User: What surface does this minibinder cover on its target, the wall-associated kinase 3-like protein from Zymobacter palmae?

Target: MQDIHRFEATSVSCFSENGVDIIGLSDDDQEPEHFVVLMQMREDGIPGEQSIEMQTEATGRPVTEGFTAVRLARHHMEVALTEKWQELLGYGTIEVTLPERHEHQLLAQYLHLCLDNTAIELTIDN

Starting binder: QKKRFLLIIKLAMVSMRKIKLRRIFIKLLKKADADEVEELIEDFMDAMEEIEEEEEEVEEEMKELQ

Reply: Its first helix lies across strands bearing the target's hydrophobic F15, I22, F35, V37, M39 and M41, bordered by acidic residues such as E17, D29 and E49. All structures and binding changes here are a model's predictions, not measurements.

User: With the starting binder as the current lead, what comes of I to A at position 8, I to V at 19, K to R at 27 and L to M at 65?

Reply: This candidate is predicted to impair binding severely and is dropped. It has no reliable placement on the target. Alanine may forfeit I8's contact with target F35, but no single mutation can be blamed.

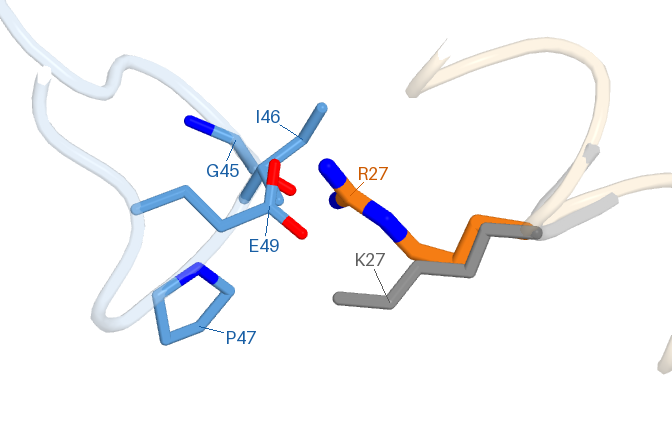
K to R at position 27, overlaid on the earlier pose near target I46 and E49, with the old side chain gray, the new orange and target residues blue. These views use one predicted model apiece and draw its polar contacts as dashes; the description keeps to bonds found in a majority of the models.

User: What about K to T at position 2 with M to F at 13?

Reply: The pair scores below the current lead. Position 2 loses its hydrogen bond to target Q30, while the ring at 13 leaves target I22 for N18 and V20. Either change could be responsible.

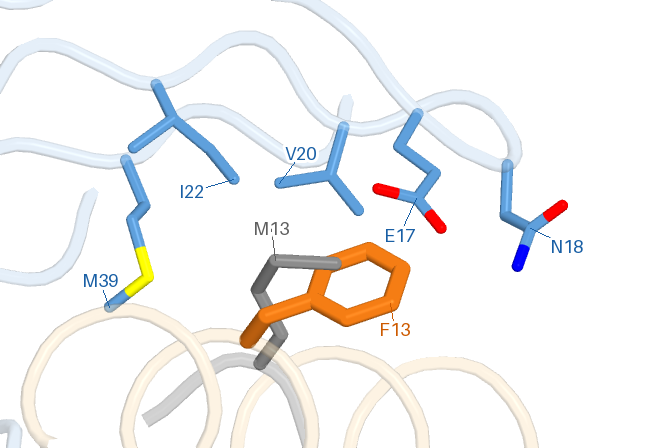
M to F at position 13, beside target E17, N18, V20 and I22.

User: And K to T at position 3?

Reply: It is predicted to improve binding and becomes the current lead. Threonine trades a salt bridge with target D29 for a hydrogen bond to that residue's backbone, and also rests against Q30. A short polar side chain may fit this target loop more closely.

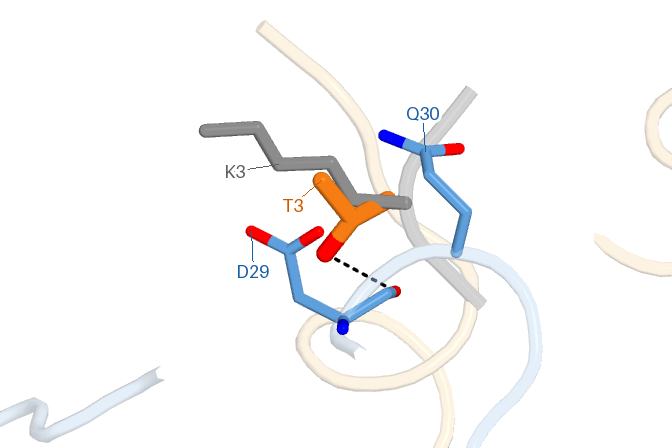
K to T at position 3, with target D29 and Q30.

User: How does K to Y at position 27 fare?

Reply: Predicted affinity is about the same, so lysine stays. The ring lies against target I46 and P47, where lysine only grazes I46, but the added contact brings no evident benefit.

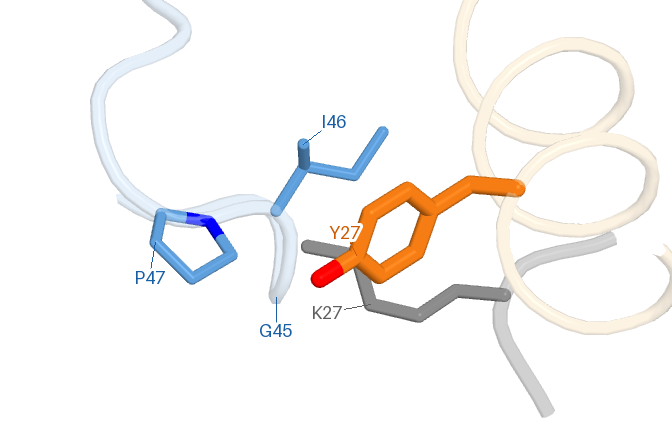
K to Y at position 27, near target I46 and P47.

User: Suppose we change F to H at position 5 and I to R at 9?

Reply: That is predicted to destabilize the complex greatly, leaving no dependable pose. In the current lead, F5 nestles against target residues including F35 and V37, while I9 covers F15, I22 and V37. Burying polar or charged groups there is probably costly.

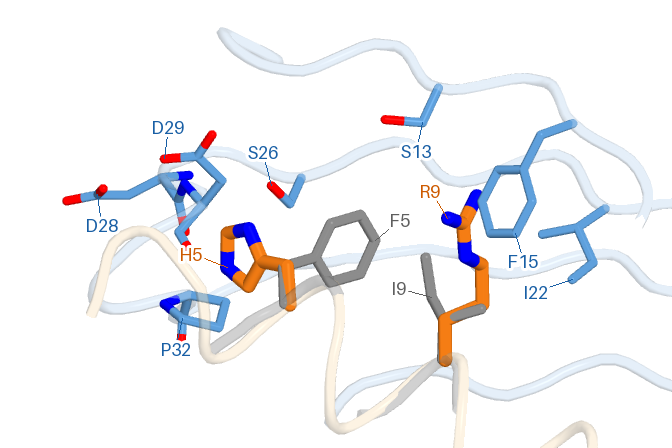
F to H at position 5 and I to R at 9, overlaid on the earlier pose near target F15, I22 and D29.

User: What of I to L at position 9 with K to Q at 31?

Reply: They are predicted to be harmless, though neither is kept. Leucine meets the same target F15, I22 and V37, as suits a similar hydrophobic residue. Position 31 makes no lasting contact either way.

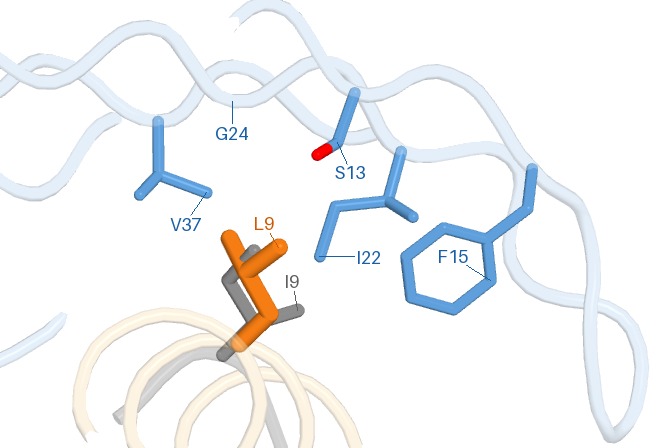
I to L at position 9, among target F15, I22 and V37.

User: And I to L at position 24?

Reply: It scores about level with the current lead, which stands. Isoleucine has no consistent partner and leucine only brushes target G45, so little changes locally.

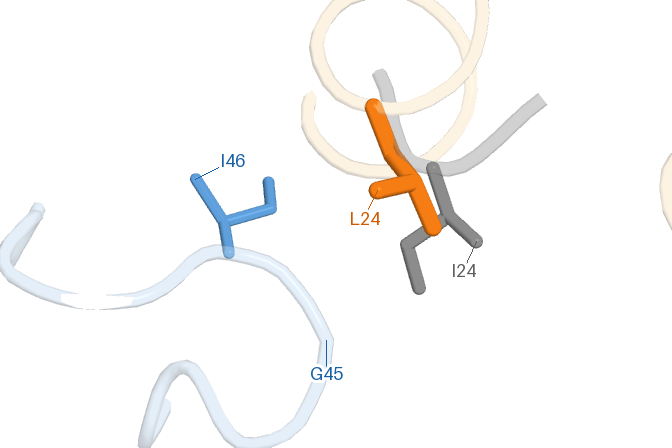
I to L at position 24, near target G45 and I46.

User: What happens with R to K at position 4, M to Y at 16, R to K at 23 and K to Y at 27?

Reply: Predicted affinity is higher, and all four enter the current lead. Y16 keeps methionine's contacts, adds target V20 and Q40, and hydrogen-bonds to the backbone of M41 and S51. Tyrosine offers both a ring for packing and a hydroxyl for such bonds. The binder's K4 and K23 form salt bridges with target E31 and E49 respectively, and Y27 covers target I46 and P47. Their separate contributions are unresolved here.

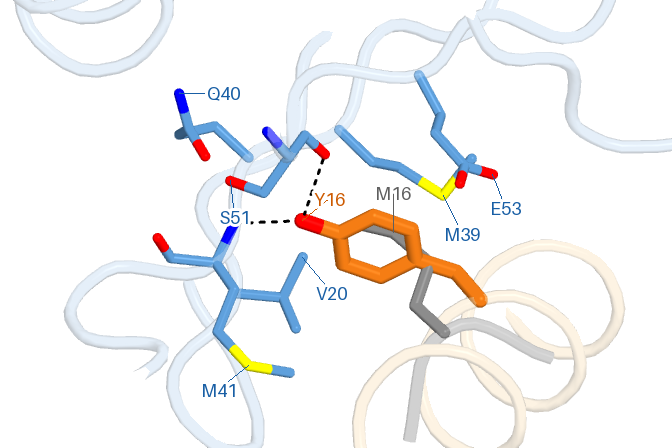
M to Y at position 16, among target M39, M41, S51 and E53.

User: What does E to Q at position 54 do?

Reply: Predicted binding is essentially unchanged, and it is not adopted. From the binder's second helix, glutamine hydrogen-bonds to target E17 and N18, whereas glutamate only skims N18. These peripheral bonds seem to add little.

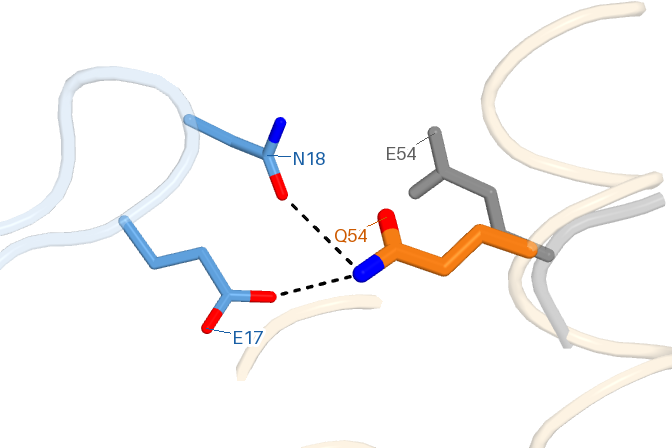
E to Q at position 54, beside target E17 and N18.

User: How about K to E at position 10, S to F at 15, Y to E at 27 and E to D at 54?

Reply: The combination is predicted to be harmful. Position 10 swaps a salt bridge with target E17 for a like-charge pairing, and position 27 loses target I46 and P47, both plausible costs. Position 15 still meets target P62, while 54 loses its faint contact with N18.

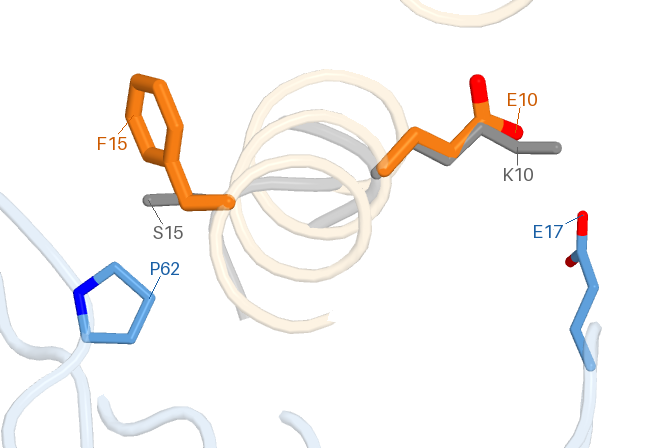
S to F at position 15 and K to E at 10, with target P62 and E17.

User: And M to N at position 13?

Reply: Predicted affinity is lower. Methionine lies against target E17, V20 and I22, which the shorter, polar asparagine hardly reaches. Lost packing is a likely cause.

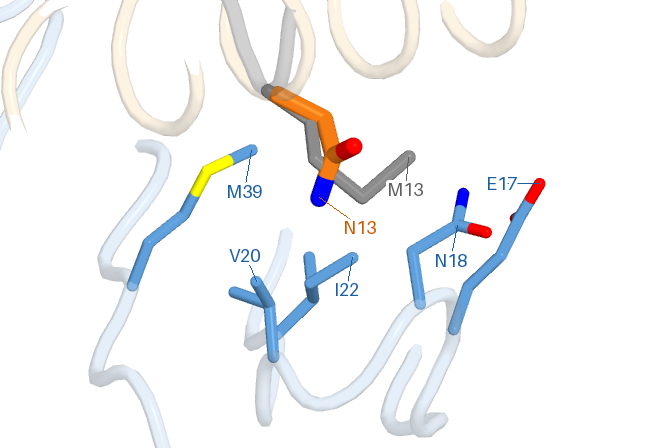
M to N at position 13, near target E17, V20 and I22.

User: What follows from L to F at position 6, I to L at 8, Y to R at 16 and K to R at 23?

Reply: This candidate scores far below the current lead. R16 gains a salt bridge with target E53 but loses V20, M39, Q40 and the hydrogen bond to M41. The other mutated positions keep their partners, which points to R16 without isolating it.

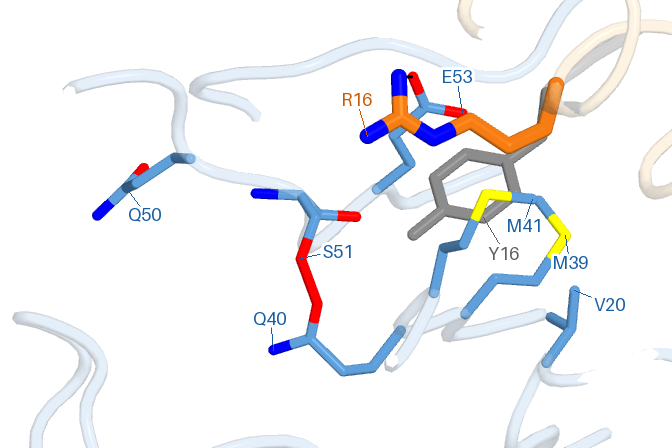
Y to R at position 16, among target M39, M41, S51 and E53.

User: What about S to R at position 15?

Reply: It is predicted to be neutral, so serine remains. Both side chains touch target P62, suggesting room for a larger residue.

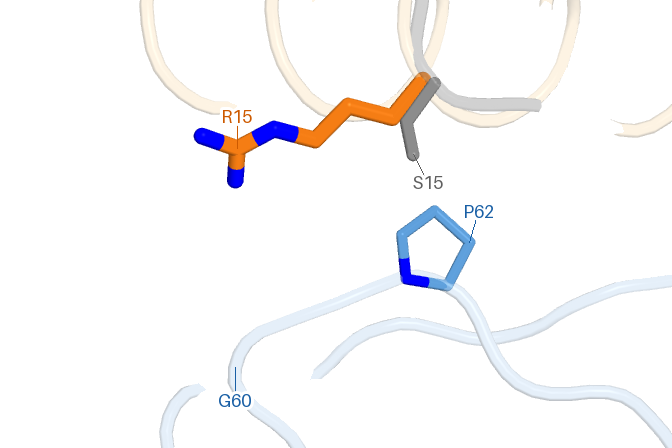
S to R at position 15, beside target G60 and P62.

User: And Y to K at position 27?

Reply: This reversal is predicted to impair binding. Lysine pairs with target E49 but gives up I46 and P47. Since introducing tyrosine alone is neutral in an earlier design, its value apparently depends on the surrounding mutations.

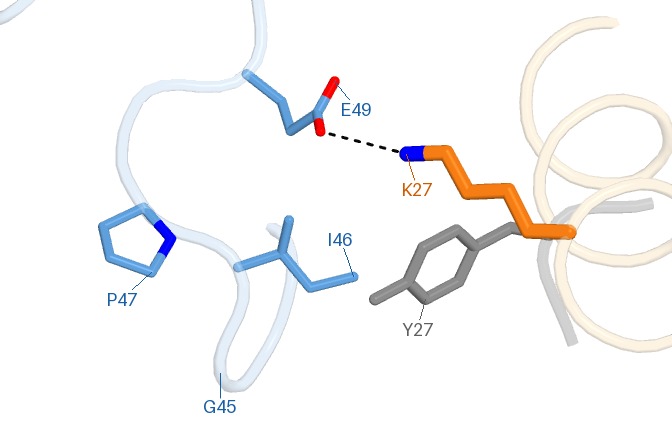
Y to K at position 27, near target I46, P47 and E49.

User: How do F to N at position 5, A to R at 12, Y to W at 16 and Y to Q at 27 fare?

Reply: Predicted affinity is far lower, and no trustworthy pose emerges. Three aromatic contact residues change at once, and a long charged side chain replaces the alanine facing target M39. Any of these could contribute.

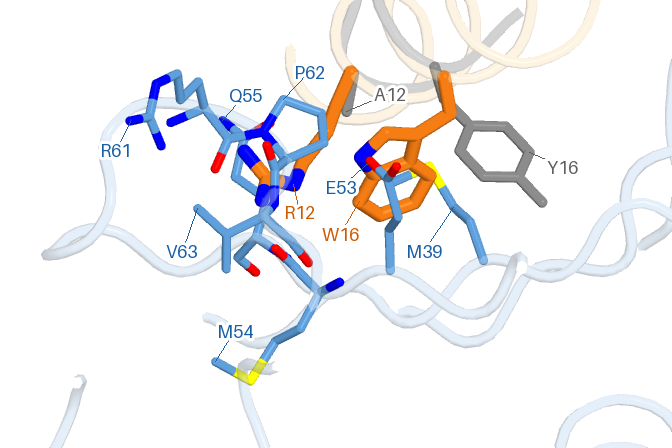
Y to W at position 16 and A to R at 12, overlaid on the earlier pose near target M39, E53 and Q55.

User: What about A to Y at position 12 alone?

Reply: It is predicted to destabilize the complex. Tyrosine contacts target F35 and Q55 instead of M39, while the binder's I8 loses F35 and S15 loses P62. Its bulk may displace those neighbors.

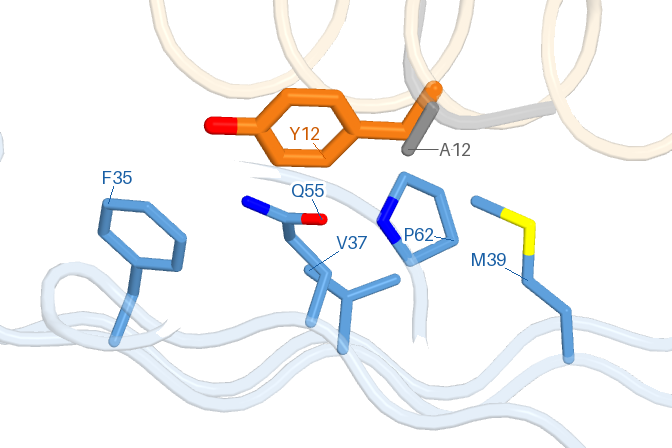
A to Y at position 12, among target F35, M39 and Q55.

User: And A to K at position 12?

Reply: That also scores below the current lead. Despite a hydrogen bond to target Q55, the same contacts of binder I8 and S15 disappear. Two different chemistries sharing an outcome suggest that size is the problem.

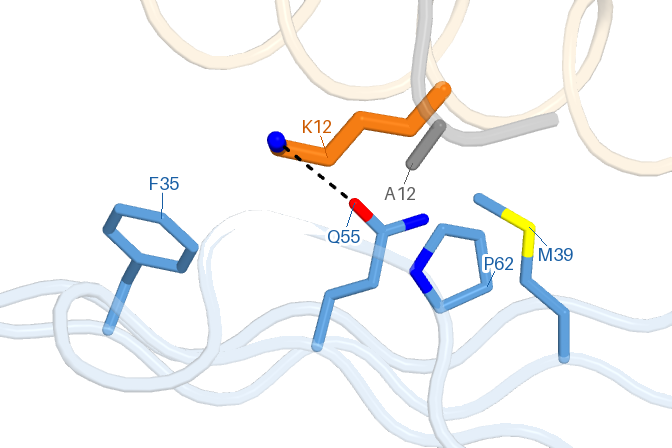
A to K at position 12, among target F35, M39 and Q55.

User: What comes of M to E at position 13 with E to K at 38?

Reply: The pair is predicted to be helpful and joins the current lead. E13 stays against target E17 and I22, loses V20 and hydrogen-bonds to N18. However, it brings a negative charge near E17, and position 38 has no stable contact before or after. The contacts do not fully explain the gain, and neither mutation is isolated.

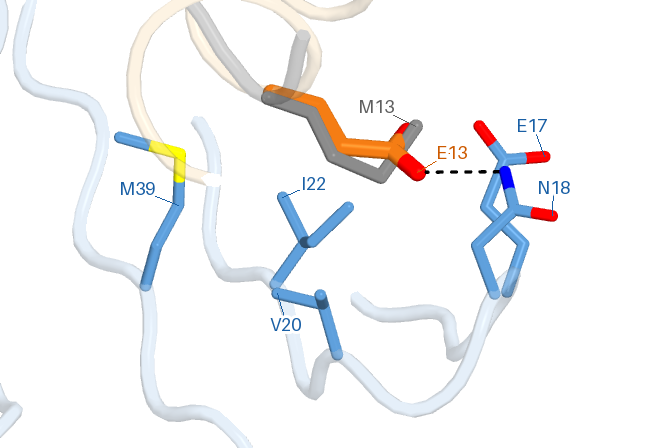
M to E at position 13, beside target E17, N18 and I22.

User: Which design is best overall, and what does this target want?

Reply: That last candidate is best, scoring far above the start with a confidently predicted interface. It carries T3, K4, E13, Y16, K23, Y27 and K38.

Final binder: QKTKFLLIIKLAEVSYRKIKLRKIFIYLLKKADADEVKELIEDFMDAMEEIEEEEEEVEEEMKELQ

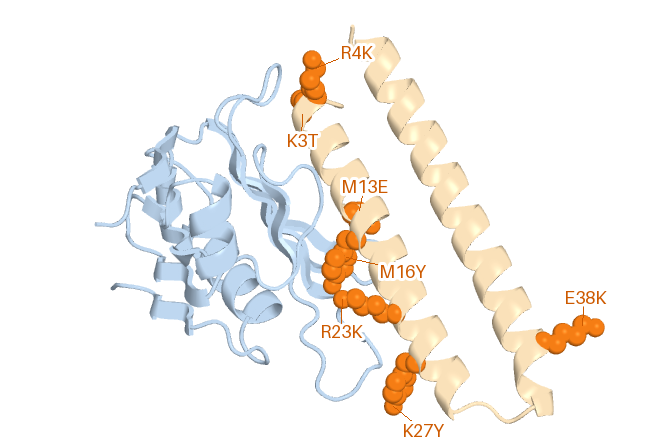
The whole final complex, with the target pale blue, the binder pale orange and side chains that differ from the start as orange spheres.

The predictions favor a helix with hydrophobic F5, I8 and isoleucine or leucine at 9 over the target's F15, F35 and V37. They favor a small residue at 12, tyrosine at 16 against target M39 and M41, and, in this setting, tyrosine at 27 on target I46 and P47.

Around that core, they favor threonine at 3 beside target D29. Lysines at 4, 10 and 23 complement target E31, E17 and E49, though none is tested alone. Position 13 appears to suit a long, flexible side chain that reaches target I22. The predictions argue against bulk at 12, asparagine at 13 and, on the evidence of combined mutations, polar replacements at 5 and 9 or arginine at 16.